# Minibinder substitutions against a bacterial AraC effector-binding domain-containing protein

Target, an AraC effector-binding domain-containing protein: MNVTYEAKPAMTFIGYHTEIRPEEGYQKCPEFWDKEYAAKYARLWQTMKPETDVEKAILENGIGMFAICAESKNGFEYWIAGLYQGGDVPQGLELYSFPVSDWAVFTAKGPMPGSLQTLNTAVWEEWFPNDGQRYGANGAATLEVYSVGNPQSPDYECGIWVPVQGVRGRVL

Starting binder: MNKEEIKELVEKTNDAVLAGDPEAEALFEKLIDAHGELVKTSDDEEFNRRMVVLIRMLYIYMMARKN

In silico complex, binder last:
Amino acid sequence: MNVTYEAKPAMTFIGYHTEIRPEEGYQKCPEFWDKEYAAKYARLWQTMKPETDVEKAILENGIGMFAICAESKNGFEYWIAGLYQGGDVPQGLELYSFPVSDWAVFTAKGPMPGSLQTLNTAVWEEWFPNDGQRYGANGAATLEVYSVGNPQSPDYECGIWVPVQGVRGRVL
Amino acid sequence: MNKEEIKELVEKTNDAVLAGDPEAEALFEKLIDAHGELVKTSDDEEFNRRMVVLIRMLYIYMMARKN
């Protein structure tokens, strides 16, 4: 498993989300990406011409290049998100902020969806109960990170970022 | 490939995807390669960010219907 530990500045994401029960993630997350992103905005990628404020924000902020998994009362909030670029936040979109932190940065190489699923299993079943405990991993909100490229390529890269304590920020 | 040629390739790829054309995957691979090369030489971050989003939407749309 390929992991690095990196200090990152505060980051704000913009996007939209749905509530997902833990046992439904493998089914509902792909449905959310298809129905509420790719299909919902089909006119946008067909024409390349944003018309609504939401469509403009999707393109300006790269909404779709990240997912956020944030714990909630009955499961998790699953976000389709982008790194916020500072503009208007239209109705229907929300912000999610992470403070300055150290992060465990995991990278998987290989075709989707298996590369990300295998990485996710390794992070939560192998890393989190061991090195994750040592570094004070915070699983309350984490990121999925997508790259440009052919997602079916054996060289395609994606990632999981998990906030941690004590790699660089342990010392006052 | 320049920005206008990439836009034309996006349009061609979109048409092939919507038509169920067997060439759709080959066109998508060509589009990814062309955009990847442009990103190496272009500092137009806004264009690159927009294209990445459009390409990702197209990919997700294709894969959801590839059964």

Every binding outcome here comes from a predicted interface, so structures and outcomes alike are computed, not measured.

## The binder's C-terminal end

The first candidate combined R65K and K66G. Binder R65, at the end of helix 3, formed a salt bridge with target D34, while K66 grazed target Q152. The predicted call was much weaker binding than for the starting sequence, which remained the working design. No reliable pose emerged. A disturbed salt bridge or a helix end loosened by glycine could have contributed.

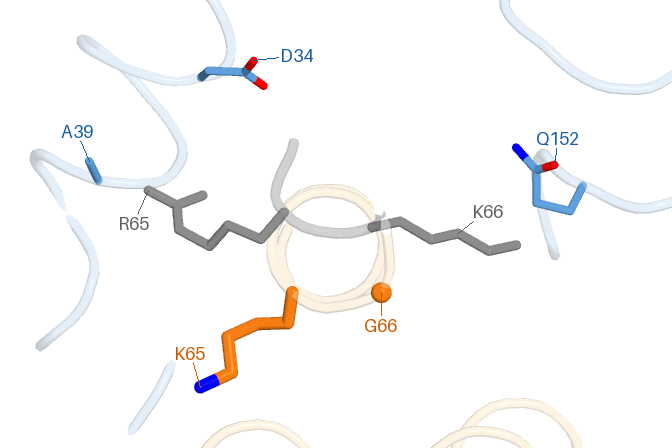
R65K and K66G near target D34, A39 and Q152, with old side chains in gray, new ones in orange and target residues in blue. Only one of the repeated predictions is pictured each time, with dashes for its possible hydrogen bonds; the description keeps to bonds found in a majority of the models.

The next candidate changed the same two residues with R65K and K66Y. As far as predicted binding went, the pair was neutral. Neither new residue kept a steady contact, and binder Y61 and A64 lost touch with target A38 and D34, respectively. The salt bridge therefore looked dispensable here, making glycine the likelier problem in the previous candidate.

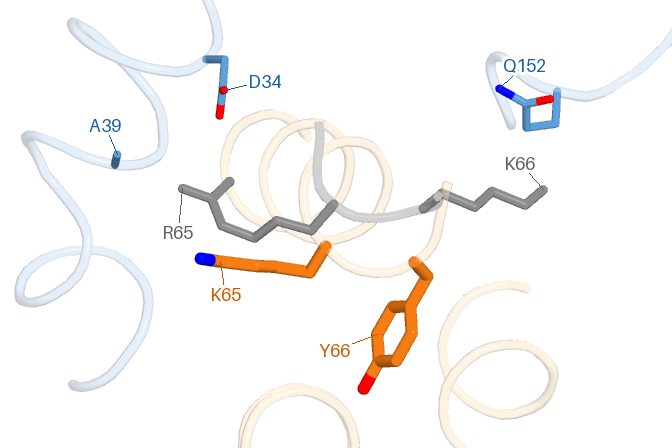
R65K and K66Y near target D34, A39 and Q152.

## Around target N150 and W45

F28T, M57F and Y59E came together. Binder F28 brushed target N150 and P151, M57 sat among target Y37, Y41, L44 and W45, and Y59 rested on target P151. Relative to the working design, the set seemed to strongly disfavor complex formation in the model. T28 had no steady partner, F57 traded target L44 for A38, and E59 hydrogen-bonded to the backbone of target G149. Binder V10 and E11 also left target M48. A rigid ring replacing flexible methionine may have shifted the binder, though no substitution was isolated.

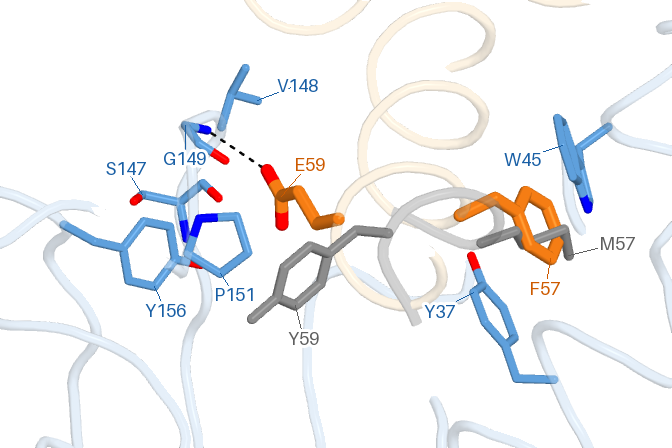
M57F and Y59E with target Y37, W45, G149 and P151.

E29N was paired with L58V. Binder E29, on helix 2, only skimmed target N150, and L58, on helix 3, lay against target W45. The pair was predicted to benefit binding and entered the working design. N29 hydrogen-bonded to target N150, while V58 kept the tryptophan contact. An amide can both donate and accept hydrogen bonds, which may suit this polar loop, but the valine could also have contributed.

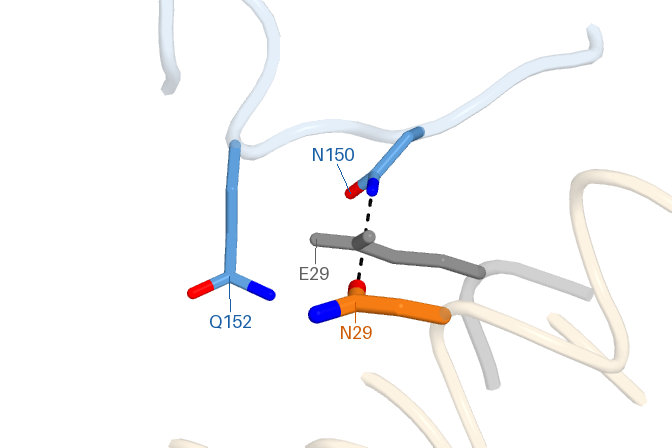
E29N beside target N150 and Q152.

I32A shortened a helix 2 side chain that leaned on target G149 and N150. Predicted affinity improved, and the substitution was carried forward. A32 still touched target N150, and new contacts appeared: binder D33 hydrogen-bonded to target N150, V39 met target V148, and I60 reached target D34. Removing bulk probably let helix 2 settle more snugly against the loop.

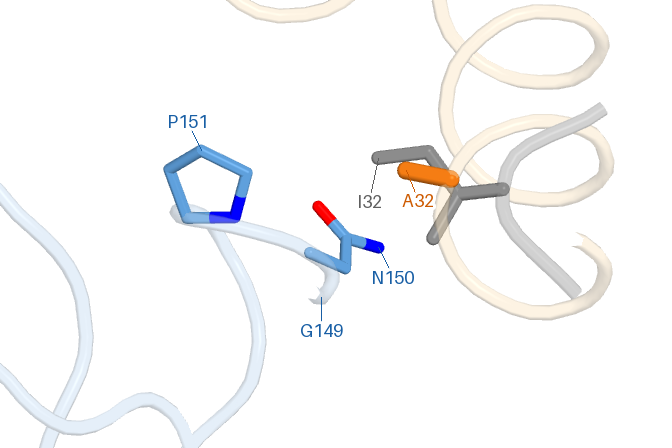
I32A against target G149, N150 and P151.

## Helix 3 and its neighboring contacts

R50L, R56S and K66E were tried together. Binder R50 touched target L59, and K66 lay at the edge of target Q152. Binder R56 rested against target W33 and Y146 while hydrogen-bonding to the backbone of target G64. The computed verdict was greatly weakened binding. With no dependable pose, the cause stayed uncertain, but serine is too short to reproduce arginine's combination of aromatic contact and a distant hydrogen bond.

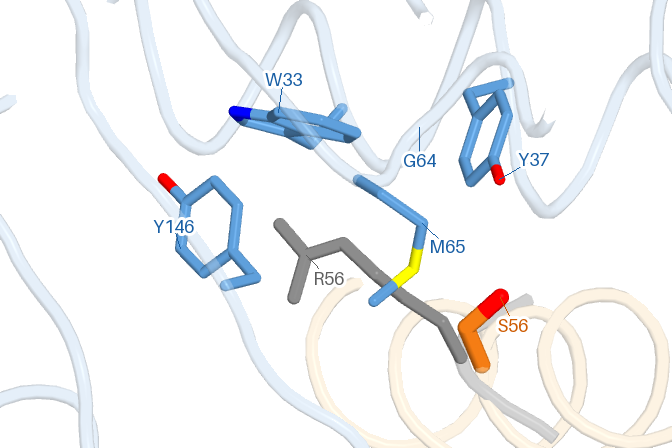
R56S overlaid on the working design's pose, with target W33, G64 and Y146.

V53F and I60L changed two hydrophobic residues of helix 3. V53 contacted target L59 and G62, and I60 contacted target W33, D34, Y37 and A38. For modelled binding, the pair was highly detrimental. F53 reached target Y37, L44, W45, M48, I58 and L59, while L60 kept only target W33 and Y37. Binder R50 moved from target L59 to M48. The larger ring may have displaced its neighbors, or leucine may have fitted poorly; broader contact need not mean a better fit.

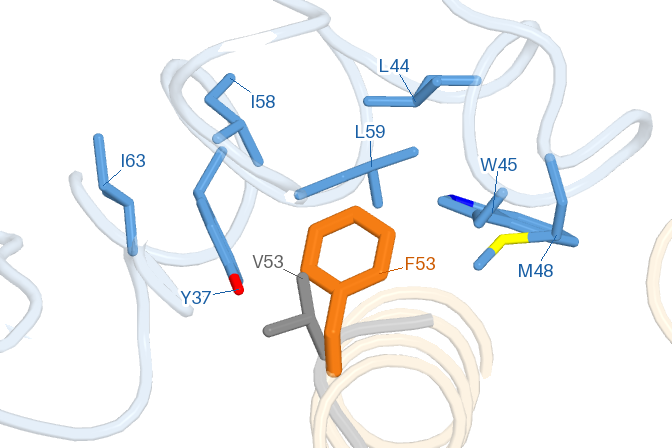
V53F among target Y37, L44, W45, M48, I58 and L59.

Another candidate carried N14I, R49V and R56A. The original binder residues hydrogen-bonded to the target backbone at W45, E60 and G64, respectively. Compared with the working design, the set was predicted to disfavor the complex heavily, and the binder could not be placed reliably. None of the new side chains can form those bonds. Losing R56 was again a suspect, although it was never changed alone.

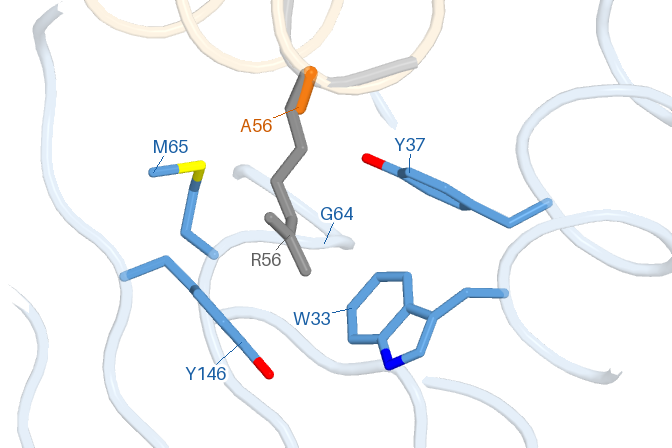
R56A overlaid on the working design's pose, with target W33, G64 and Y146.

D33T and R49Y followed. Binder D33 hydrogen-bonded to target N150, and R49 lay along target E60 and G62, bonding to the former's backbone. The pair was likely neutral for binding, going by the prediction, and was not kept. T33 preserved the bond to target N150, and Y49 found the backbone of target N61. Similar polar contacts may have stood in for the old ones.

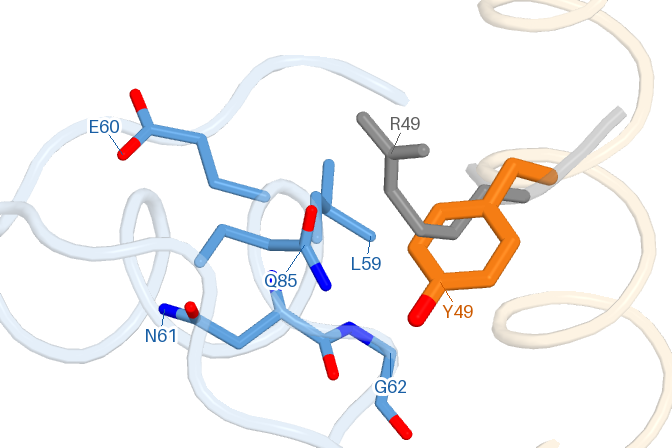
R49Y beside target E60, N61, G62 and Q85.

## Where helices 2 and 3 meet the target's loops

N29H and A32R altered helix 2, where N29 hydrogen-bonded to target N150 and Q152, and A32 sat against target N150. Expected affinity fell far below that of the working design. No trustworthy pose was obtained. Since alanine had outperformed isoleucine at position 32, arginine plausibly crowded the loop, and histidine may also have disrupted the amide's bonds.

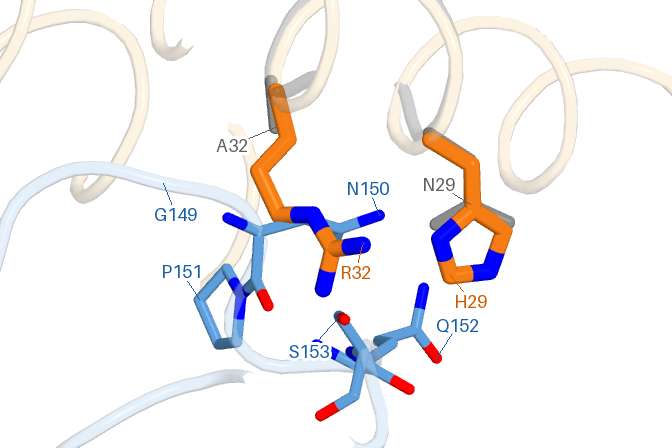
A32R and N29H overlaid on the working design's pose, with target G149, N150, P151 and Q152.

H35E, R49K and V52L made up the next candidate. Binder H35 grazed target V148, R49 bonded to the backbone of target E60, and V52 touched target M65 and V148. Binding was predicted to be essentially unchanged, so the working design stayed. E35 had no steady contact, K49 retained the backbone bond, and L52 kept both partners. Conserving charge at 49 and hydrophobicity at 52 apparently sufficed.

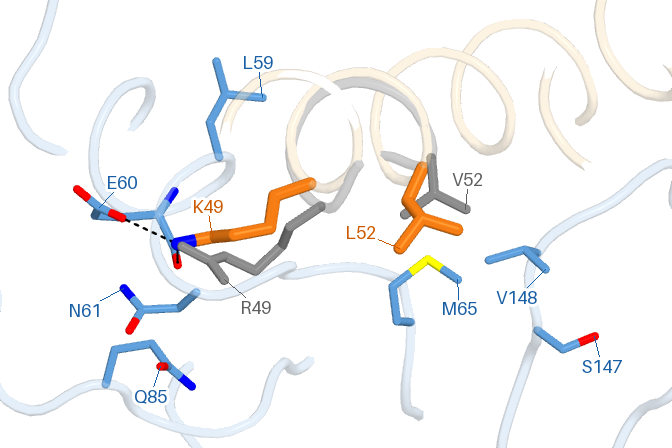
R49K and V52L with target E60, M65 and V148.

D33P, V53K and K66R replaced binder residues that respectively bonded to target N150, nestled against target L59 and G62, and brushed target Q152. In terms of predicted binding, the combination was severely detrimental, and it gave no credible pose. Proline could have distorted helix 2 while removing a hydrogen bond, and lysine at 53 could have buried a charge in largely nonpolar surroundings.

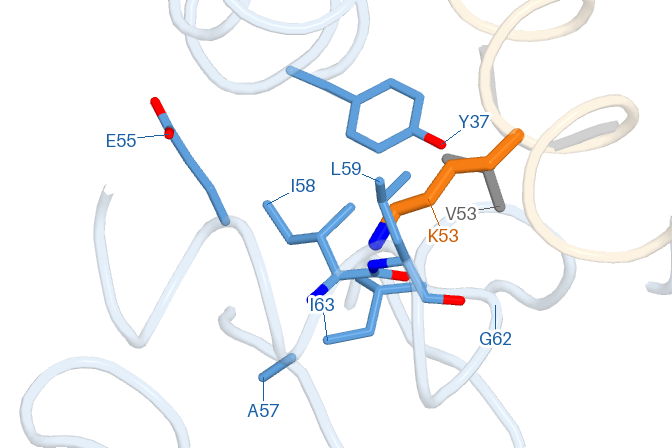
V53K overlaid on the working design's pose, with target Y37, I58, L59 and G62.

## The patch at target W45 and M48

E11K, N14A and V58I spanned helices 1 and 3. Binder E11 skimmed target M48, while N14 and V58 both touched target W45, with N14 also bonding to its backbone. The set seemed to favor complex formation in the prediction and became the working design. A14 and I58 both contacted target W45, K11 stayed peripheral, and binder K7 and M51 gained contact with target M48. Better nonpolar packing around the tryptophan may have outweighed the lost hydrogen bond, though the credit could not be divided.

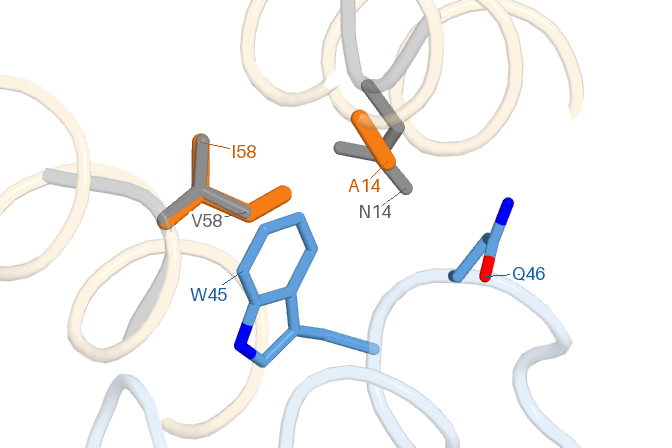
N14A and V58I around target W45 and Q46.

L54Y changed a helix 3 residue surrounded by target L44, W45, M48 and L59. It was predicted to be about neutral for binding and was not adopted. Y54 kept all those partners and added a hydrogen bond to the backbone of target M48. The cost of removing water from the hydroxyl may have offset that bond.

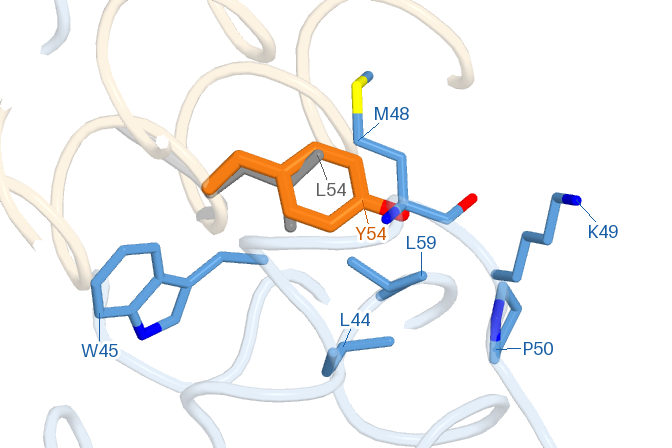
L54Y among target L44, W45, M48 and L59.

K7E and L18R lay on helix 1, where K7 touched target M48 and L18 touched target W45 and Q46. Computed affinity showed no real departure from the working design, which was retained. Both new residues kept those partners, and R18 added a hydrogen bond to target Q46. These positions probably had enough solvent exposure to tolerate changes in charge.

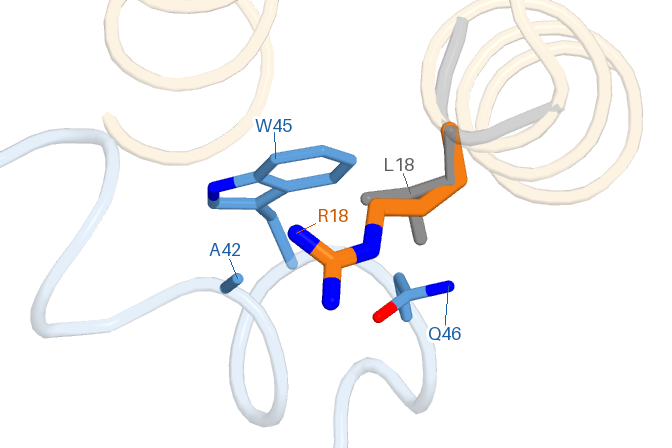
L18R near target A42, W45 and Q46.

## Target Y37, E60 and their surroundings

V17D was combined with I60L. Binder V17 made glancing contact with target W45, and I60 lay against target W33, D34, Y37 and A38. The prediction called binding much weaker. D17 was modelled bonding to target N150, hinting at a rearranged interface, and binder E25 and D33 lost their bonds to that loop. L60 again kept only target W33 and Y37. Either the new charge or leucine's different branching could have been responsible.

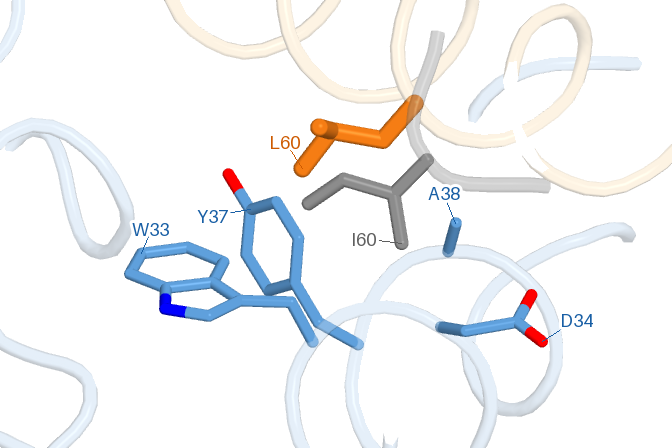
I60L against target W33, D34, Y37 and A38.

R49Y was then tried alone. Binder R49 bonded to the backbone of target E60 and touched target N61, G62 and Q85. As far as modelled binding went, the substitution was strongly detrimental, leaving no reliable pose. It had been tolerated alongside D33T, before E11K, N14A and V58I were added. Sequence context may have mattered, but the contacts did not explain the difference.

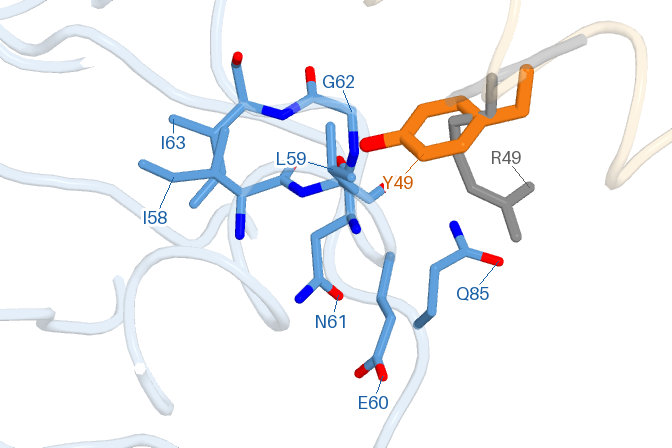
R49Y overlaid on the working design's pose, with target E60, N61, G62 and Q85.

## The whole interface

The best design carried E11K, N14A, E29N, I32A and L58I, and its predicted binding was far better than that of the starting binder.

Final binder: MNKEEIKELVKKTADAVLAGDPEAEALFNKLADAHGELVKTSDDEEFNRRMVVLIRMIYIYMMARKN

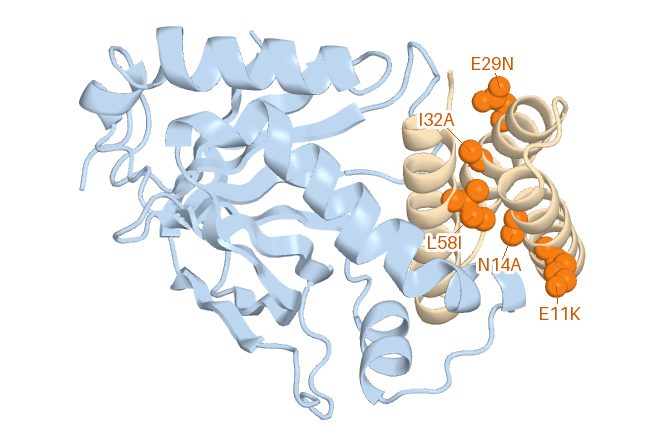
The final complex, with the target in pale blue, the binder in pale orange and side chains that differ from the start as orange spheres.

The predictions favor a binder whose helix 3 presents hydrophobic V53, L54, M57, I58 and I60 to the surface around target Y37, W45 and L59, with arginines at binder positions 49 and 56 reaching the target backbone. On helix 2, they favor a small residue at 32 between hydrogen-bonding side chains at 29 and 33, facing target N150. Binder alanine 14 and isoleucine 58 appear to suit target W45 together.

Binder positions 7, 18, 52, 54 and 65 tolerated some change. Judging mostly from combined substitutions, the predictions argue against bulk at 32, a ring or charge at 53, a short side chain at 56, leucine at 60, proline in helix 2 and glycine at 66. Tyrosine at 49 is risky, and an added hydrogen bond alone is no assurance of better predicted binding.